The target is a bacterial AB hydrolase-1 domain-containing protein, or possibly one domain of it. Its site is a broad surface made up of a strand available for backbone pairing and the surrounding helices and loops, which carry many aromatic and aliphatic side chains.

Target sequence: MDPRVTYWHLGMHMNMDITRFLVEGREDQYLRHFFRDFAYNPNAFSEDDVQFYVMQMRQPGNLRASLNHYGYIPQMAEQTKELTRNKLAVPMLAWAGRRSFGDHCFDCAKAIASSAEGGVIEQCGHWVFEENPDFIVGRLNEFWPRYS

Starting minibinder, 93 residues: MKYPIVLIADFGSPVFLDDEEFELLFKGDLKSSEKVFKKKEGKMSEKRKKVAQLFVDAKKKNPNRRFIFIPVDSPFGFGSLKPIPIEKLKKLN

Folding the sequences together gives this model.
């Protein structure tokens, strides 16, 4: 797993006040860092896409809300442990980019759900819907009818 | 209608949902999804609108099946969303 996706920002973003201090006013450069470094496909985000996300992040409360998500990581880890013991019965489809979570996404789905399918998206990073949306939707269209 | 299907995918782009939008997406049926898409259409990038339309089109092919998307990890979070409580997830069973 690429530490740039999983590790360095985890600790920083969990410290909301200092992260807000560093990022406010610099949302463009900050978002571009992640859009670039977490992608396999360097053109995953158009300039219009970037400006849209910058504008959204600059709305009052949105940066704080985004960082608040990281405060729930310990809770999510605990919920995952419980689900490995008492699996969900819902059919689950799980896909991740090779250059991002790779096999870990489907491995997690198999651990928490009784019926899981999935795999790895080749030539794809963290931004699977920006990098290869047709692949994901195609897999969904194949998966859906089997559970009708 | 049986259990919803759940998609988990490697996804990190920022998405900002209010509580109503979250609940509609968690219902996962076609009408609820179309309501959210229509409400958010002017508040999405062009690439995001394309993805949302692909999901709506997929739901149209399978109108009797609910669909719920759960991202695996997001460096930017889901805006105002909290993690889905395990009790709510178990109600899908």

All structures and binding outcomes here are computed, not measured. At the start, the binder's first strand pairs with the target from Pro91 to Trp95. Its fourth helix lies along target Phe129, Glu130, Val137 and Trp144, and a long loop sets binder Pro75 and Phe76 among target aromatics. Each trial mutates the template, meaning the best design so far, and is compared with it.

## Trial 1: Ser45→Ala

The Ser45→Ala variant is predicted to bind the target worse. Binder Ser45, in the loop before the fourth helix, rests against target Phe52, whereas alanine sits against target Tyr53. Nearby, binder Arg48 loses its hydrogen bond to that tyrosine, so removing the hydroxyl may disturb the local polar arrangement.

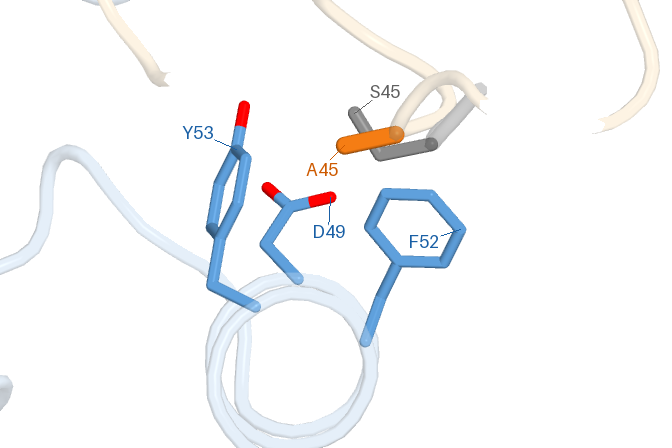
Ser45→Ala, with the old side chain in gray, the new one in orange, and target Asp49, Phe52 and Tyr53 in blue. Dashes in these pictures mark polar contacts in a single prediction; a bond that most other predictions lack is treated as absent in the text.

## Trial 2: Asp10→His

Predicted affinity after Asp10→His is reduced. Just past the binder's first strand, the aspartate hydrogen-bonds to target Ser100 and His126 and makes backbone bonds with Trp95 and Val128. Histidine keeps none of these and lies against target Phe129. A bulkier, mostly neutral ring probably cannot fit the network that holds the small carboxylate.

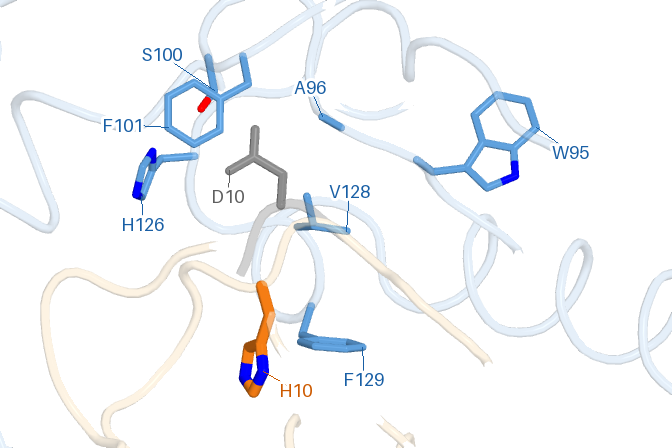
Asp10→His among target Trp95, Ser100, His126, Val128 and Phe129.

## Trial 3: Pro14→Phe

With Pro14→Phe present, modelled binding appears diminished. The proline, in the binder's first helix, touches target Phe35 and Tyr53, but phenylalanine finds no lasting partner. Binder Asp10 also loses hydrogen bonds to target Gly97, Ser100 and His126, suggesting that the large ring unsettles the neighboring segment.

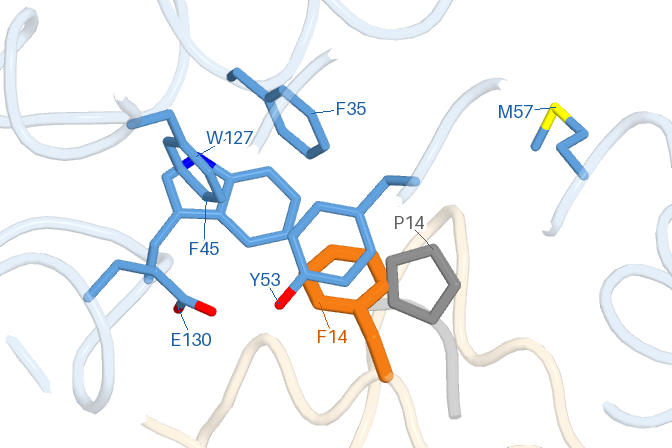
Pro14→Phe near target Phe35, Tyr53, Met57 and Trp127.

## Trial 4: Gly12→Asp/Arg66→Tyr

Computed binding after Gly12→Asp/Arg66→Tyr is weaker. Gly12, in the binder's first helix, only grazes target His126 and Trp127. Aspartate presses against the tryptophan, while binder Ser13 loses its hydrogen bond to target Glu130. Position 66, on the binder's second strand, has no stable contact in either form. Crowding a charge against an aromatic ring may be costly, but the two mutations are not tested apart.

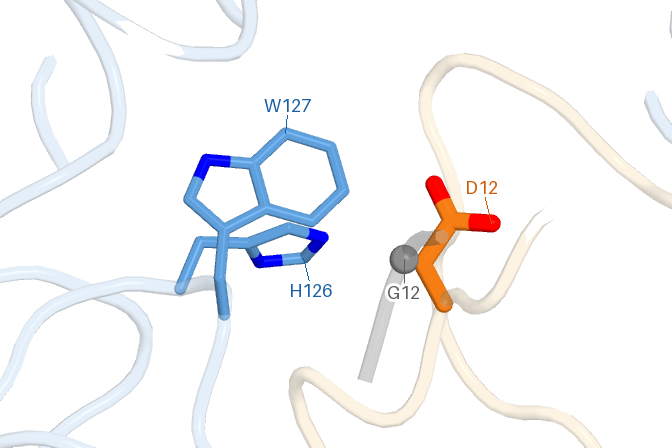
Gly12→Asp beside target His126 and Trp127.

## Trial 5: Leu54→Ala

Leu54→Ala is predicted to leave the binder better able to bind the target. Both side chains reach target Val137 from the fourth helix. Elsewhere, binder Ser45 trades target Phe52 for Tyr53 and gains a hydrogen bond to Glu130. Alanine favors helices, and its small size may let this one settle more comfortably on the target. The variant becomes the template.

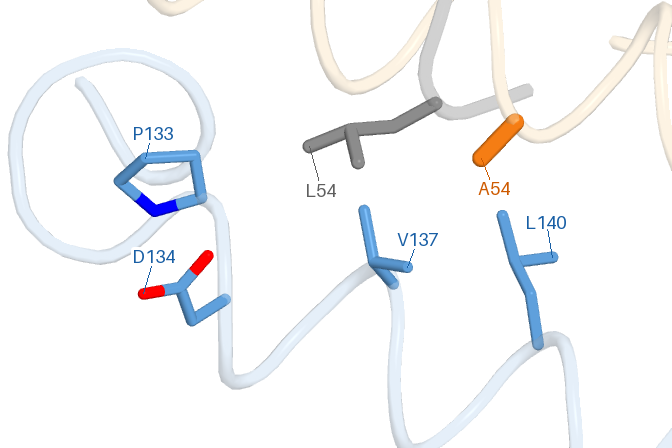
Leu54→Ala facing target Pro133, Asp134, Val137 and Leu140.

## Trial 6: Leu81→Ser

Following Leu81→Ser, the binder is expected to bind about as tightly as the template. Leucine, in the binder's long loop, only brushes target His69, and serine is similarly loose against Asn68, His69 and Tyr72. There seems to be little hydrophobic contact to lose here. The template keeps Leu81.

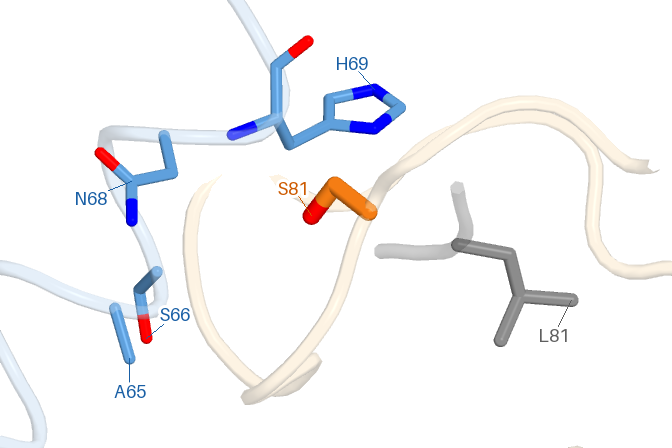
Leu81→Ser near target Ala65, Ser66, Asn68 and His69.

## Trial 7: Lys47→Ala

The Lys47→Ala variant is predicted to bind the target about as well. This fourth-helix lysine hydrogen-bonds to the backbone of target Asn43 and Ala44 and leans on Glu130 and Pro133. Alanine loses the bonds but keeps the packing. Bonds from a flexible lysine tip may be worth little when water competes for them. The mutation is not carried forward.

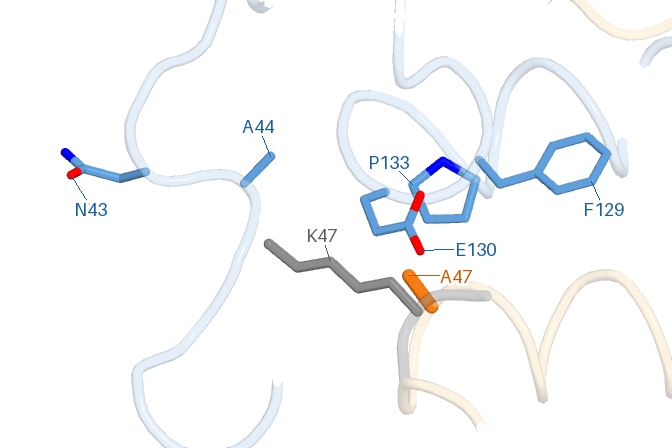
Lys47→Ala with target Asn43, Ala44, Glu130 and Pro133.

## Trial 8: Pro14→Leu/Glu21→Asp

Predicted affinity after Pro14→Leu/Glu21→Asp is improved. In this template binder Pro14 has no persistent contact, and leucine only skims target Ser66. Position 21, in the second helix, holds no contact before or after. The gains lie in the long loop, where binder Phe76 meets target Leu10 and Ile73, and the backbone of binder Phe78 hydrogen-bonds to target Thr80. The effect seems indirect and cannot be assigned to either mutation alone. Both enter the template.

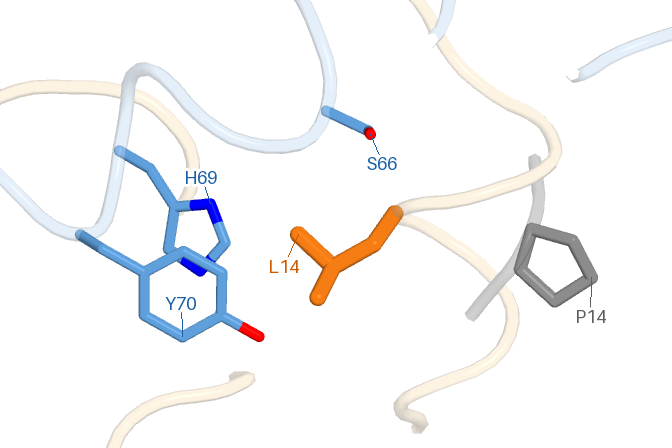
Pro14→Leu near target Ser66, His69 and Tyr70, with the old binder laid onto the new pose.

## Trial 9: Ile8→Thr/Pro85→Gly

In the presence of Ile8→Thr/Pro85→Gly, predicted binding appears diminished. The binder's first strand now sits differently than at the start, with Ile8 against target Val128, Phe129 and Ile136. The smaller, polar threonine retains only Phe129. In the long loop, glycine loses proline's faint touch on target Gln79. Poorer hydrophobic packing and a floppier loop could each contribute.

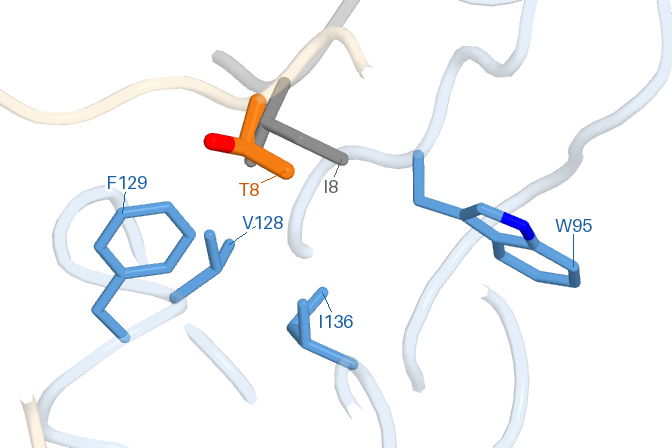
Ile8→Thr among target Trp95, Val128, Phe129 and Ile136.

## Trial 10: Arg48→Gln/Arg66→Met

Modelled binding after Arg48→Gln/Arg66→Met is weaker. From the fourth helix, binder Arg48 forms a salt bridge with target Glu130, hydrogen-bonds to Tyr53 and lies against Phe129. Glutamine merely rests on Tyr53, while binder Met66 adds a glancing contact with target Trp144. The lost charge pair is a plausible cause, though this trial does not isolate it.

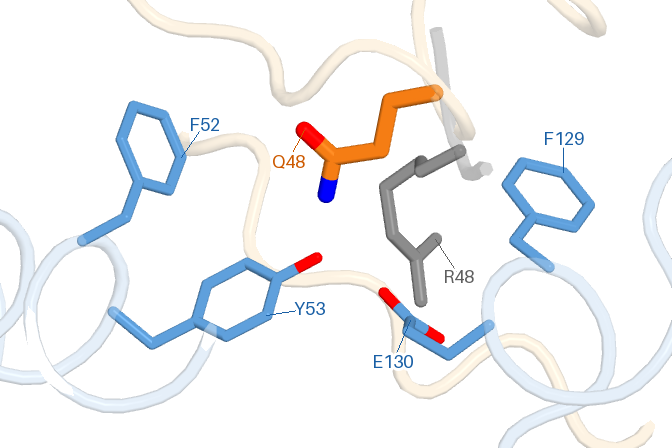
Arg48→Gln with target Phe52, Tyr53, Phe129 and Glu130.

## Trial 11: Asn93→Ile

Asn93→Ile is expected to leave the binder less able to bind the target. The binder's terminal asparagine lies against target Leu88 and Ala89 and hydrogen-bonds to the Ala89 backbone. Isoleucine keeps only the packing on Ala89. An amide probably suits this exposed backbone better than a hydrocarbon side chain does.

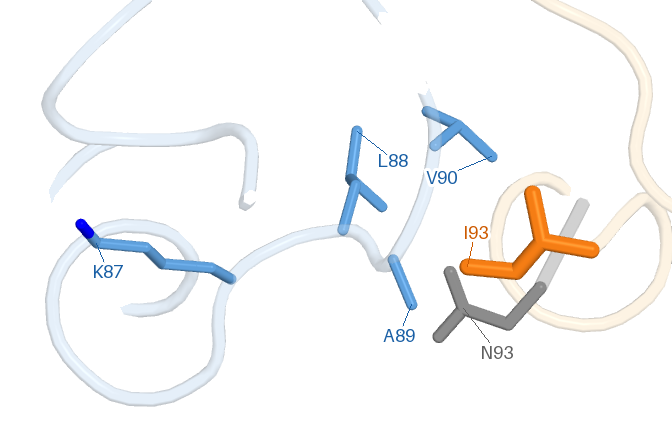
Asn93→Ile beside target Lys87, Leu88, Ala89 and Val90.

## Trial 12: Ala54→Met

Following Ala54→Met, the binder is predicted to bind far less tightly. Methionine keeps the contact with target Val137 and adds Leu140, but binder Lys47 comes off target Pro133 and binder Asp73 loses its hydrogen bond to target His69. Since alanine also outperforms leucine, a long side chain here may prop the helix out of its best position, despite touching more of the target.

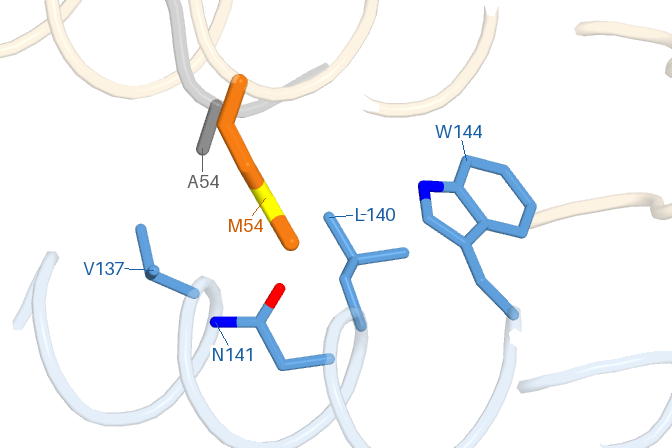
Ala54→Met facing target Val137, Leu140, Asn141 and Trp144.

## Trial 13: Ala58→Glu

The Ala58→Glu variant is computed to bind the target worse. One turn further along the binder's fourth helix, both residues lie against target Trp144. Glutamate puts a carboxylate beside the indole without gaining a salt bridge, which likely carries a desolvation cost. Binder Pro75 and Phe76 also lose contacts.

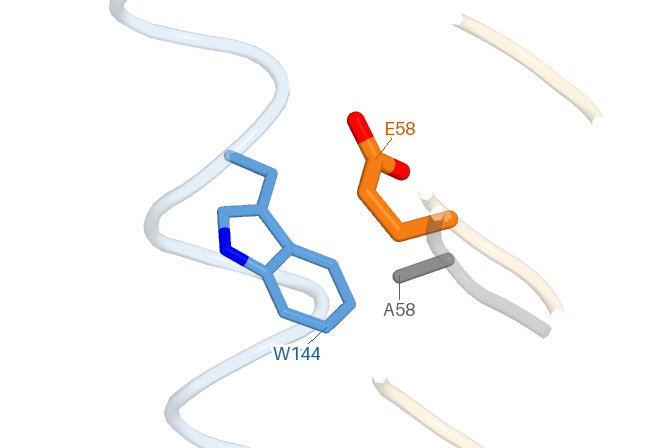
Ala58→Glu against target Trp144.

## Trial 14: Val6→Glu/Val51→Ser

Predicted affinity after Val6→Glu/Val51→Ser is greatly reduced. Val6, on the binder's first strand, nestles against target Leu93, Leu140 and Phe143, whereas glutamate holds no stable contact. In the fourth helix, Val51 touches target Phe129 and Pro133, and serine keeps only Phe129. The whole binder shifts on the target. Both mutations bring polar groups to a hydrophobic surface, and their shares of the loss are unknown.

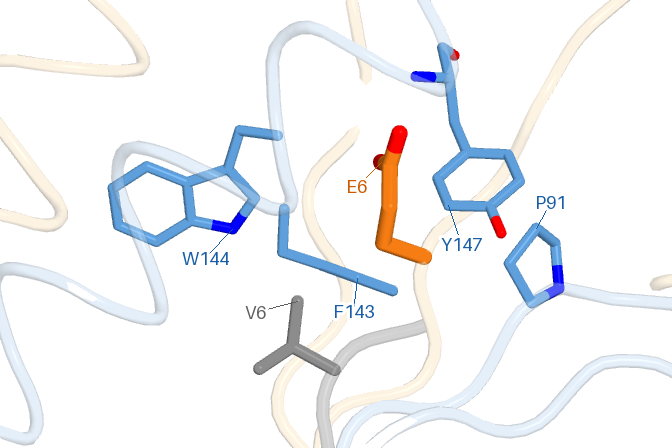
Val6→Glu near target Pro91, Phe143, Trp144 and Tyr147, with the old binder laid onto the new pose.

## Trial 15: Arg48→Met

With Arg48→Met present, computed binding appears diminished. Methionine preserves the contact with target Phe129 but cannot make the salt bridge to Glu130, and the hydrogen bond to Tyr53 is lost too. Together with the glutamine variant, this suggests that arginine's charged head matters and that a long side chain alone is insufficient.

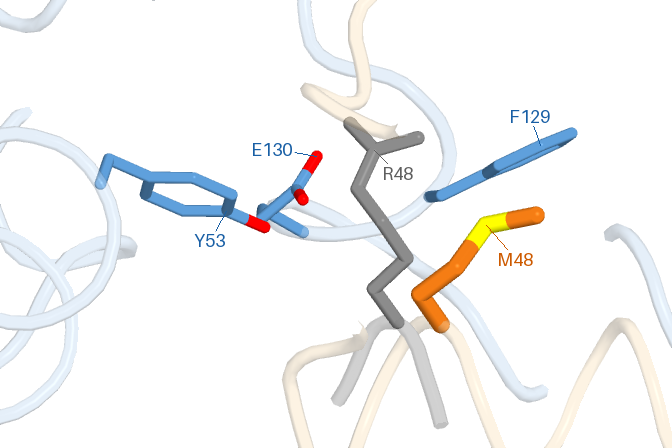
Arg48→Met with target Tyr53, Phe129 and Glu130.

## Trial 16: Pro4→Leu

Predicted binding after Pro4→Leu is stronger. Near the beginning of the binder's first strand, proline touches target Phe143 and Tyr147. Leucine keeps both and also reaches Pro91 and Trp144, while binder Met1 and Tyr3 gain contacts with target Pro91 and Val90, respectively. Leucine probably fills this hydrophobic patch better and may allow a more regular strand. The mutation is kept.

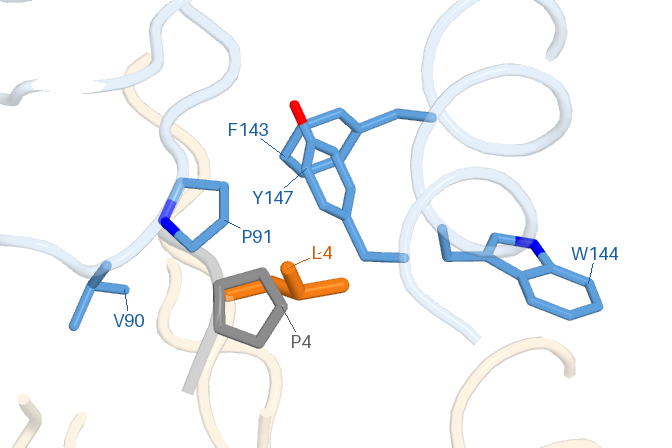
Pro4→Leu among target Val90, Pro91, Phe143, Trp144 and Tyr147.

## The final design and what the target favors

The best design carries Pro4→Leu/Pro14→Leu/Glu21→Asp/Leu54→Ala. It is predicted to bind far better than the start, and its interface is modelled with confidence.

Final sequence: MKYLIVLIADFGSLVFLDDEDFELLFKGDLKSSEKVFKKKEGKMSEKRKKVAQAFVDAKKKNPNRRFIFIPVDSPFGFGSLKPIPIEKLKKLN

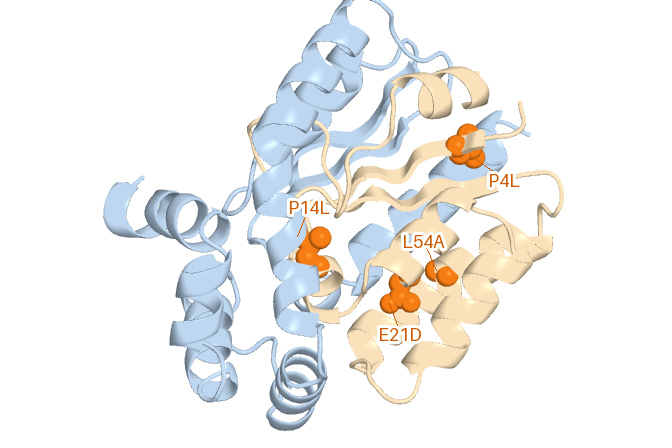
The final complex, with the target in pale blue, the binder in pale orange and the side chains that differ from the start as orange spheres.

The predictions favor a hydrophobic binder strand paired with the target from Pro91 to Trp95. In the final design, binder Ile5, Leu7 and Ala9 make the backbone bonds, a register one residue away from the starting one. Binder Leu4, Val6 and Ile8 cover the nonpolar surface running from target Tyr147 and Phe143 to Phe129. The fourth helix does best with valine at 51 and small alanines at 54 and 58, the latter pair facing target Val137 and Trp144.

Polar side chains are favored where they have specific partners: binder Arg48 with target Glu130 and Tyr53, binder Asn93 with the backbone of target Ala89, and binder Asp10, now with the backbone of target Val128 and Phe129. Binder Leu14 and Asp21 are supported only as a pair, while positions 47 and 81 tolerate the smaller residues tried. The predictions argue against long side chains at 54, phenylalanine at 14, a neutral residue at 48, and polar or charged replacements along the hydrophobic faces of the strand and helix.